Side-chain swaps in a nanobody against a B30.2/SPRY domain protein

The target is a B30.2/SPRY domain-containing protein from the fish group Percomorphaceae, and the sequence used here may be just one domain of it. The binding site is built mostly from loops and strands, and mixes aromatic rings with charged side chains.

Target sequence: MYLLYIPLLHYIHSVSFCVLSPSVPGPRAGCWMLQMCGCTRAEFLRYSCGFTLDPDTAHQLLALSDGDRKVLVVNQHRSYPDRPDRFSFYYQVLSRESLTRRCYWEVKMRGMVDVAVAYKSVSRSGDESAFGTFDDSWSLECRENRFELVHDSIQTPISGPHSSRVGVYLDHSAGILSFYSISETMTLLHRVQTTFAEPLHAGLSLYSDGVTAEIIV

The binder is a 120-residue nanobody (VHH) that starts as: EVQLVESGGGVVQPGGSLRLSCAASGFTIDNYAMYWYRQAAGIERELIASIFSSGTTKYVDSVKGRFTISRDNSENTMYLQMNSLRAEDTGLYYCAARGGEEGRYIDFYWGQGTLVTVSS

Residues are numbered sequentially along each chain, not by an antibody scheme. All structures and outcomes here are computed predictions, so experiments might tell a different story.

In the starting model, all three binding loops, CDR1 to CDR3, reach the target. Binder Ala33 and Ser53 hydrogen bond to target Asp127, and binder Phe52 lies against target Glu128, Thr133 and Phe134. Binder Lys58 and Arg98 form salt bridges with target Asp152 and Glu141, respectively. Every swap is in the binder, and each mutant is made from and compared with the running best, initially the starting design.

What does Ala33Tyr + Gly103Val do? This mutant is a far poorer predicted binder. Beforehand, Ala33 in CDR1 sits against target Asp127, while Gly103 in CDR3 only grazes target Phe89. Both swaps add bulk and may crowd the interface, but the mutant cannot be placed reliably, so neither can be singled out.

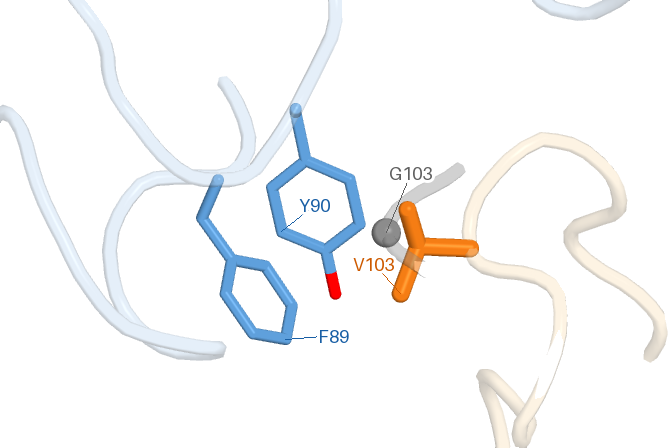
Gly103Val is shown near Phe89 and Tyr90, with the old residue in gray, the new one in orange and these target residues in blue. Throughout, dashed lines are the polar contacts of just the one model drawn; the discussion ignores those that don't recur across predictions.

How does Phe52Ile + Ser53His fare? The modelled interaction gets much weaker. These CDR2 swaps remove the ring that covers target Glu128, Thr133 and Phe134 and the hydroxyl that bonds to target Asp127. Either loss could matter, and there is no trustworthy model of the new contacts.

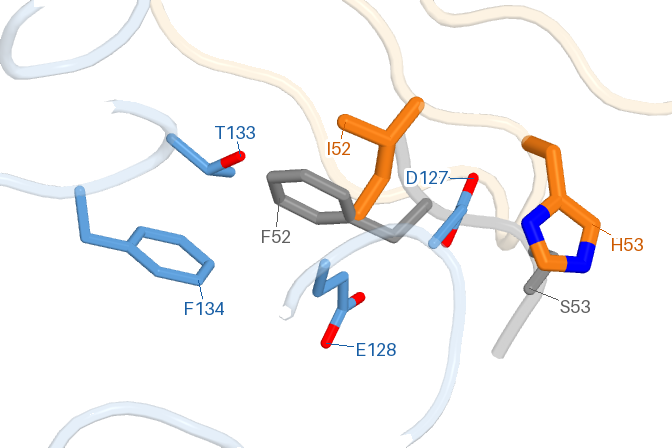
Phe52Ile + Ser53His is shown with target Asp127, Glu128, Thr133 and Phe134.

What about Phe52Met? It is expected to be a weaker binder. Methionine touches the same target residues as phenylalanine, and binder Gly103 even gains a backbone hydrogen bond with target Phe89. The contacts do not explain the decline, though a flat, rigid ring may fit this patch better than a flexible chain.

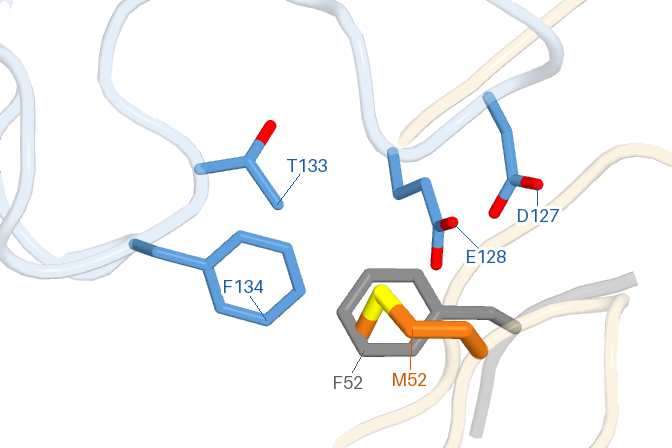
Phe52Met is shown beside target Asp127, Glu128, Thr133 and Phe134.

What follows from Ser53Thr? The modelled interaction gets weaker. Threonine keeps serine's hydrogen bonding to target Asp127 and adds packing against it. However, the nanobody shifts: its Glu102 and Gly103 engage target Phe89, while its Ile106 leaves target Tyr90. Making room for the extra methyl group may cost more than it returns.

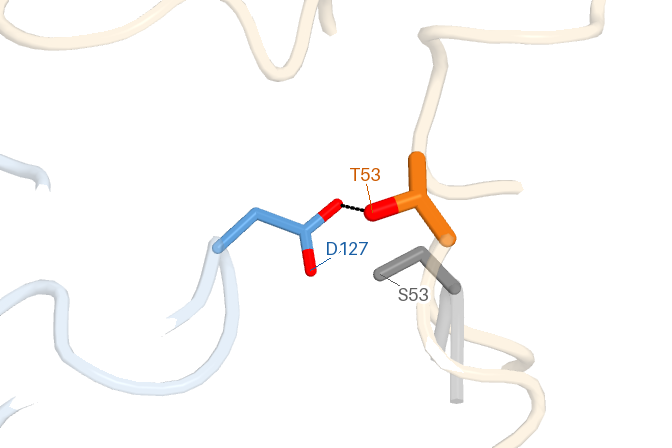
Ser53Thr is shown next to target Asp127.

How does Tyr32Pro compare? It is a poorer predicted binder. Either residue at this CDR1 position only brushes target Asp127, and binder Glu102 and Gly103 gain contact with target Phe89. The cause may therefore lie within the loop, whose backbone proline would constrain.

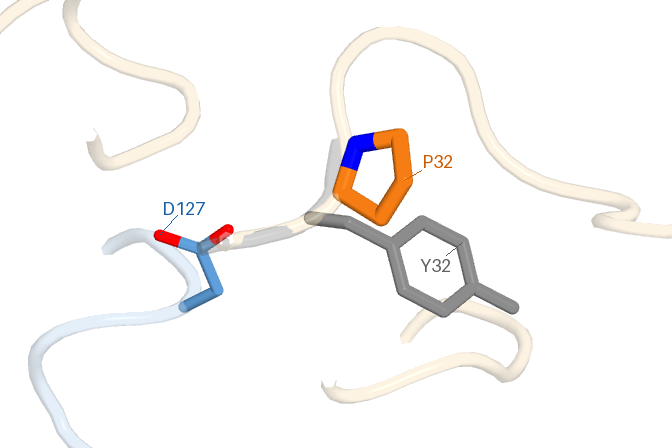
Tyr32Pro is shown near target Asp127.

What happens with Ser53Lys + Asp107Met? The mutant is expected to be a weaker binder. Lys53 keeps the backbone hydrogen bond to target Asp127 but loses the one from serine's side chain, and no salt bridge replaces it despite the opposite charges. Position 107 in CDR3 has no lasting target contact before or after, although an indirect effect remains possible.

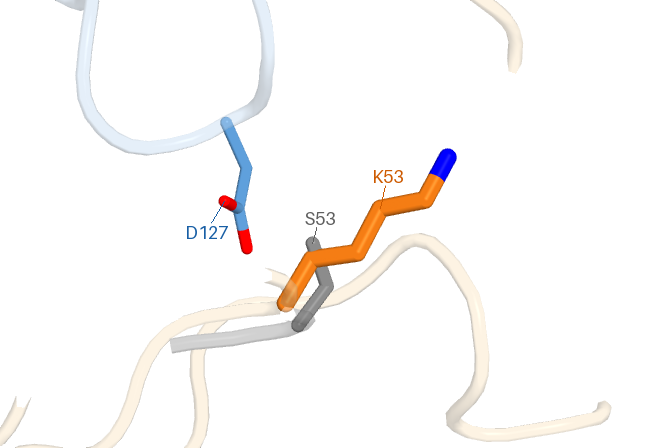
Ser53Lys is shown with target Asp127.

And Ser53Lys + Tyr105His? The modelled interaction gets weaker. Position 53 again loses its side-chain bond to target Asp127. In CDR3, Tyr105 rests on target Tyr207, whereas His105 lies against target Tyr90 and hydrogen bonds to target Asp114. The nanobody moves and its Ile106 loses target Tyr90, so the new contacts apparently fail to make up for the old.

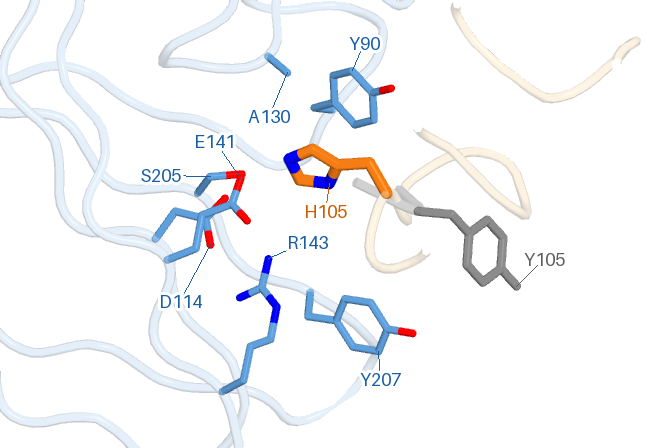
Tyr105His is shown among target residues including Tyr90, Asp114 and Tyr207.

What is the effect of Ala33Leu? It gives a poorer predicted binder. Leucine touches target Thr133 as well as Asp127, but alanine's backbone hydrogen bond to Asp127 is gone. The nanobody resettles, gaining contacts through its Arg98, Gly103 and Tyr105 while its Ile106 comes off target Tyr90. A small side chain probably lets the CDR1 backbone approach the aspartate closely.

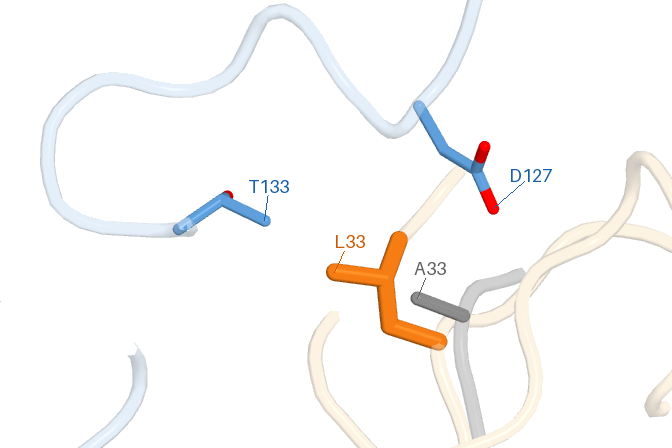
Ala33Leu is shown beside target Asp127 and Thr133.

Where does Phe52Asn + Arg104Tyr lead? This mutant is expected to be a much weaker binder. Arg104 in CDR3 has only glancing contact with target Tyr91, whereas Phe52 covers the patch around target Phe134. Trading that ring for a small polar amide is a plausible cause, but the swaps come together and the resulting complex is too uncertain to interpret.

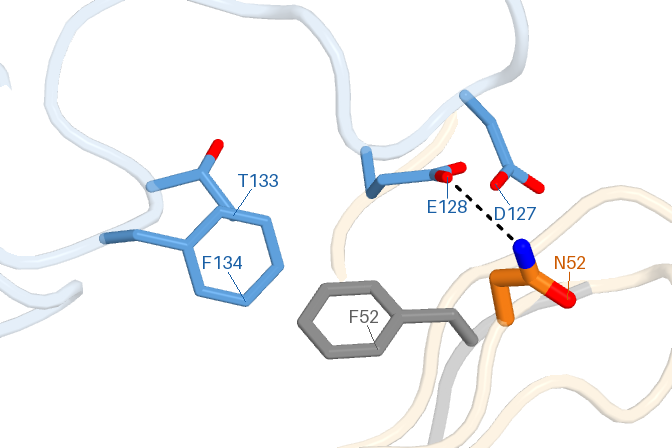
Phe52Asn is shown with target Asp127, Glu128, Thr133 and Phe134.

What comes of Gly99Val + Phe108Gln? The modelled interaction gets far weaker. Within CDR3, Gly99 lightly touches target Tyr90, while valine finds no steady partner. Gln108 turns phenylalanine's faint contact with target Gln155 into a hydrogen bond. These modest changes do not account for so large a drop, which may instead reflect loop shape.

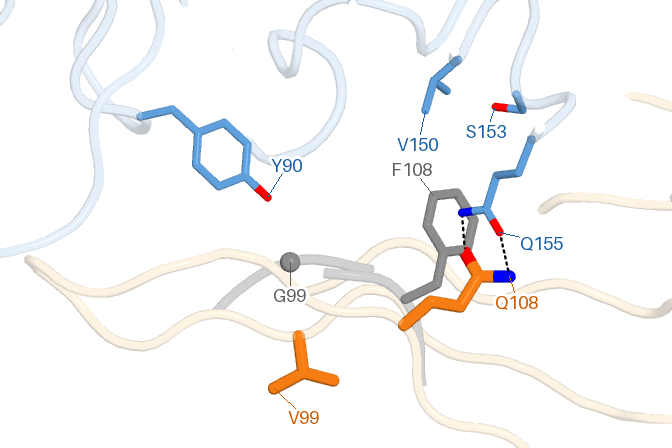
Gly99Val + Phe108Gln is shown with target Tyr90, Val150, Ser153 and Gln155.

What does Gly99Ser do alone? It makes a far poorer predicted binder. Only the light touch on target Tyr90 disappears. Since even a small side chain is costly here, CDR3 may need the tight turns or close spacing that glycine allows, which would also fit the valine result.

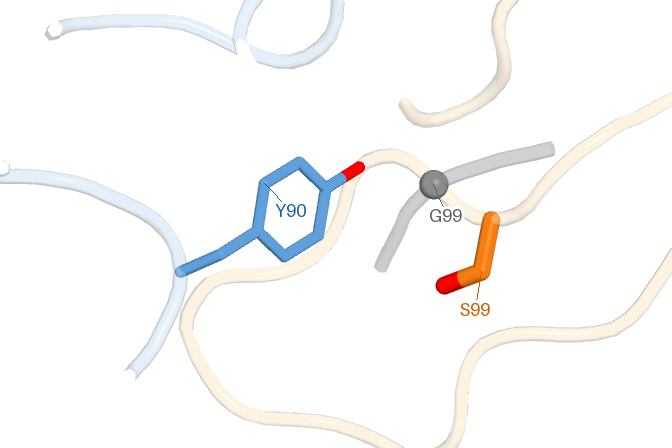
Gly99Ser is shown near target Tyr90.

How does Tyr32Thr turn out? It is expected to be a weaker binder. Threonine, like tyrosine, scarcely reaches target Asp127, so the contacts offer no explanation. Taken with the proline result, this suggests that the tyrosine ring helps support the nanobody's own loops.

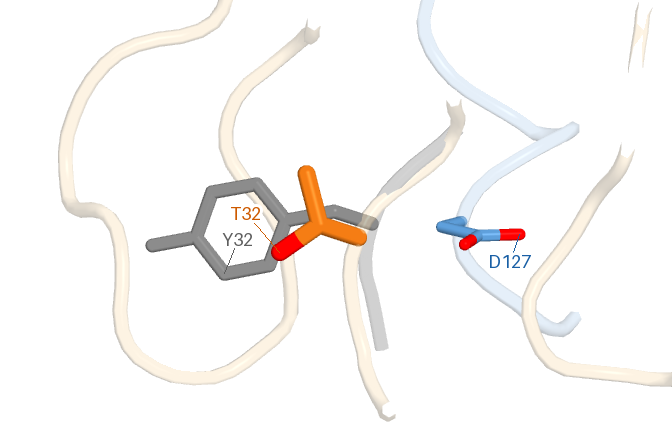
Tyr32Thr is shown next to target Asp127.

What about Tyr35Thr + Ser53Tyr? The modelled interaction gets weaker. Position 35 in CDR1 loses its slight contact with target Ser153. Tyr53 leans on target Phe89 and Asp127, but hydrogen bonds to the latter only through its backbone. As the nanobody shifts, its Ser54 and Thr56 bond to target Asp127 and Glu128, respectively, while its Ala33 loses the bond to Asp127 and its Ile106 leaves target Tyr90. The rearrangement seems a poor trade.

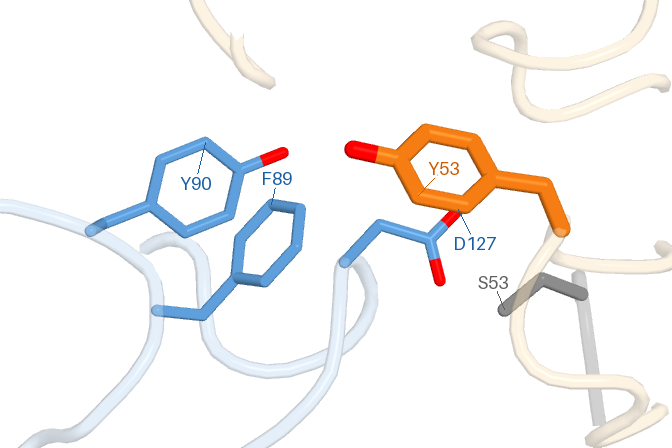
Ser53Tyr is shown with target Phe89, Tyr90 and Asp127.

How does Ala33Lys + Asp107Asn perform? It is a far poorer predicted binder. Ala33 fits closely against target Asp127, Asp107 has no steady target partner, and the mutant yields no dependable binding arrangement. Crowding by lysine would agree with the other results at position 33, though the second swap may contribute.

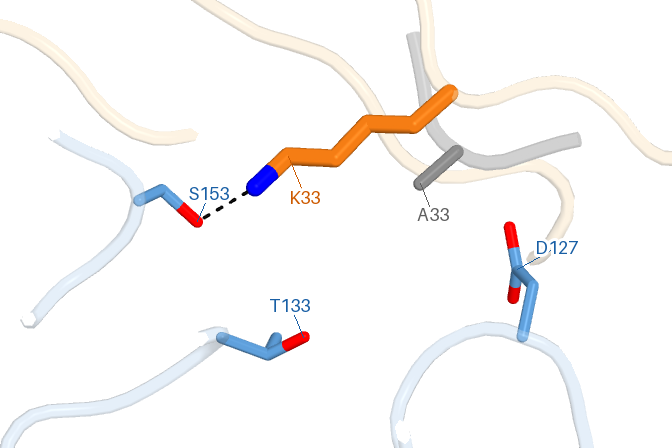
Ala33Lys is shown near target Asp127, Thr133 and Ser153.

What happens with Asp107Thr? This mutant is expected to be a stronger binder and becomes the running best. Neither residue holds a steady contact with the target, but the nanobody shifts. Its Arg98 gains hydrogen bonds to target Thr133 and the backbone of target Phe131, and its Tyr105 meets target Met112. The benefit appears indirect, perhaps because the uncharged, branched threonine changes how CDR3 sits.

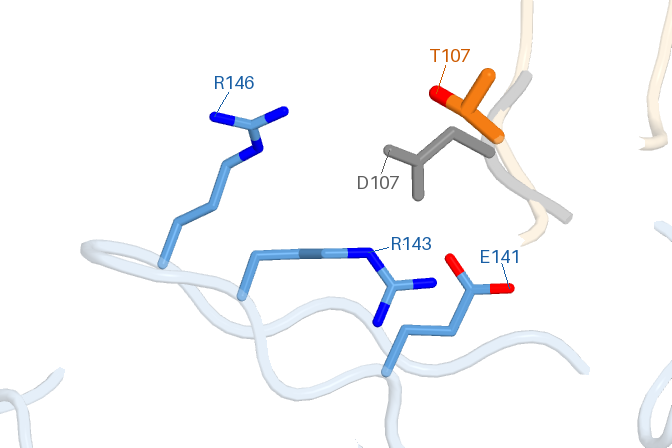
Asp107Thr is shown with target Glu141, Arg143 and Arg146.

With Thr107 carried forward, what does Ser53Lys + Phe108Tyr do? The modelled interaction gets much weaker. In the running best, Phe108 nestles against target Val150 and Gln155, but Tyr108 merely skims target Glu141 and Gln155. Lys53 replaces the side-chain bond to target Asp127 with packing. The nanobody moves, and although its Arg104 reaches target Tyr91, its Asn31, Ala33 and Tyr35 all lose contacts. This loosening of CDR1 could stem from either swap.

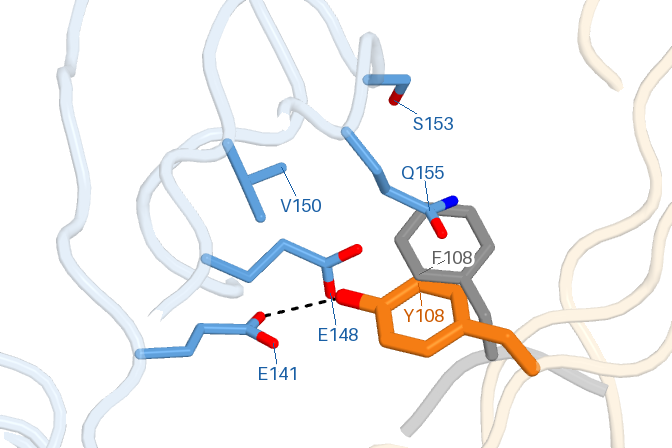
Phe108Tyr is shown among target residues including Glu141, Val150 and Gln155.

How does Ser53Thr + Phe108Leu compare? The modelled interaction is about unchanged, and the running best stays. Thr53 preserves the hydrogen bonding to target Asp127 and adds packing, while Leu108 gives up the contacts with target Val150 and Gln155. In the shifted complex, binder Asn31 and Tyr35 lose contacts, but binder Leu47 meets target Gln155 and binder Thr56 engages target Glu128 and Phe134. The gains may offset the losses.

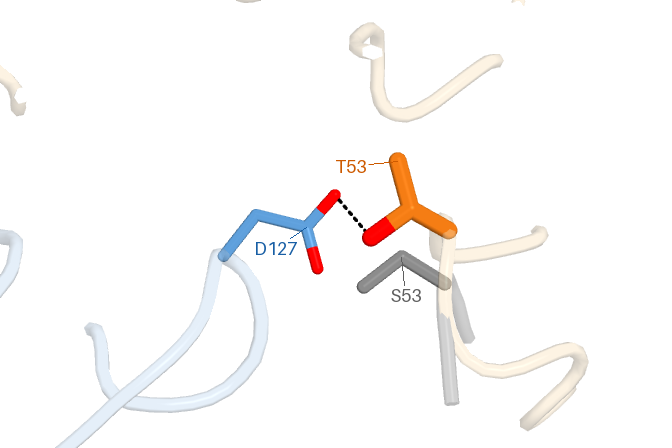
Ser53Thr is shown beside target Asp127.

What comes of Asn31Leu + Glu102Ser? It is a better predicted binder and becomes the running best. Leu31 in CDR1 rests on target Phe89 as asparagine does, but its nonpolar surface may suit the ring better. In CDR3, Ser102 hydrogen bonds to target Tyr91, which glutamate hardly reaches. Binder Thr56 gains a hydrogen bond to target Glu128, while binder Trp110 loses one to target Gln155. Neither swap is tested alone, so the credit belongs to the pair.

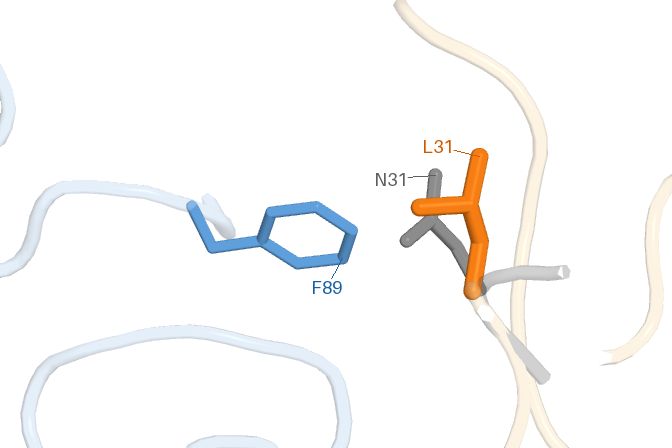
Asn31Leu is shown next to target Phe89.

The best design overall carries Asn31Leu + Glu102Ser + Asp107Thr. It is a far better predicted binder than the start, and its interface is modelled with confidence.

Final sequence: EVQLVESGGGVVQPGGSLRLSCAASGFTIDLYAMYWYRQAAGIERELIASIFSSGTTKYVDSVKGRFTISRDNSENTMYLQMNSLRAEDTGLYYCAARGGESGRYITFYWGQGTLVTVSS

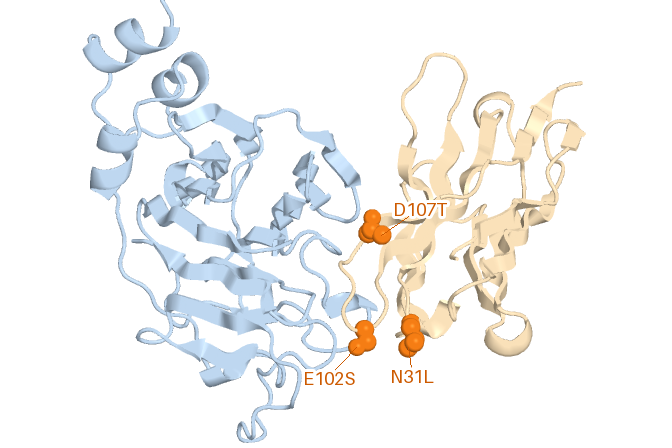
The whole final complex is shown with the target in pale blue, the binder in pale orange and the side chains that differ from the start as orange spheres.

So what does this target want from a binder? The predictions favor small residues around target Asp127: alanine at binder position 33 and serine at 53, where threonine is tolerated only in one combination. They favor Phe52 over the patch formed by target Glu128, Thr133 and Phe134. Binder Lys58 and Arg98 supply positive charges for target Asp152 and Glu141, and binder Tyr105 and Ile106 cover the area around target Tyr207, though no mutant isolates their contributions. Binder Phe108 lies on target Val150 and Gln155, but may not be essential.

The predicted gains come from threonine at binder position 107, and from a nonpolar Leu31 together with a small, hydrogen-bonding Ser102, facing target Phe89 and Tyr91. The predictions argue against bulk at binder positions 33 and 53, even lysine beside the target's aspartate, and against removing the ring at 52. They also favor keeping binder Tyr32 and Gly99, which matter despite hardly touching the target.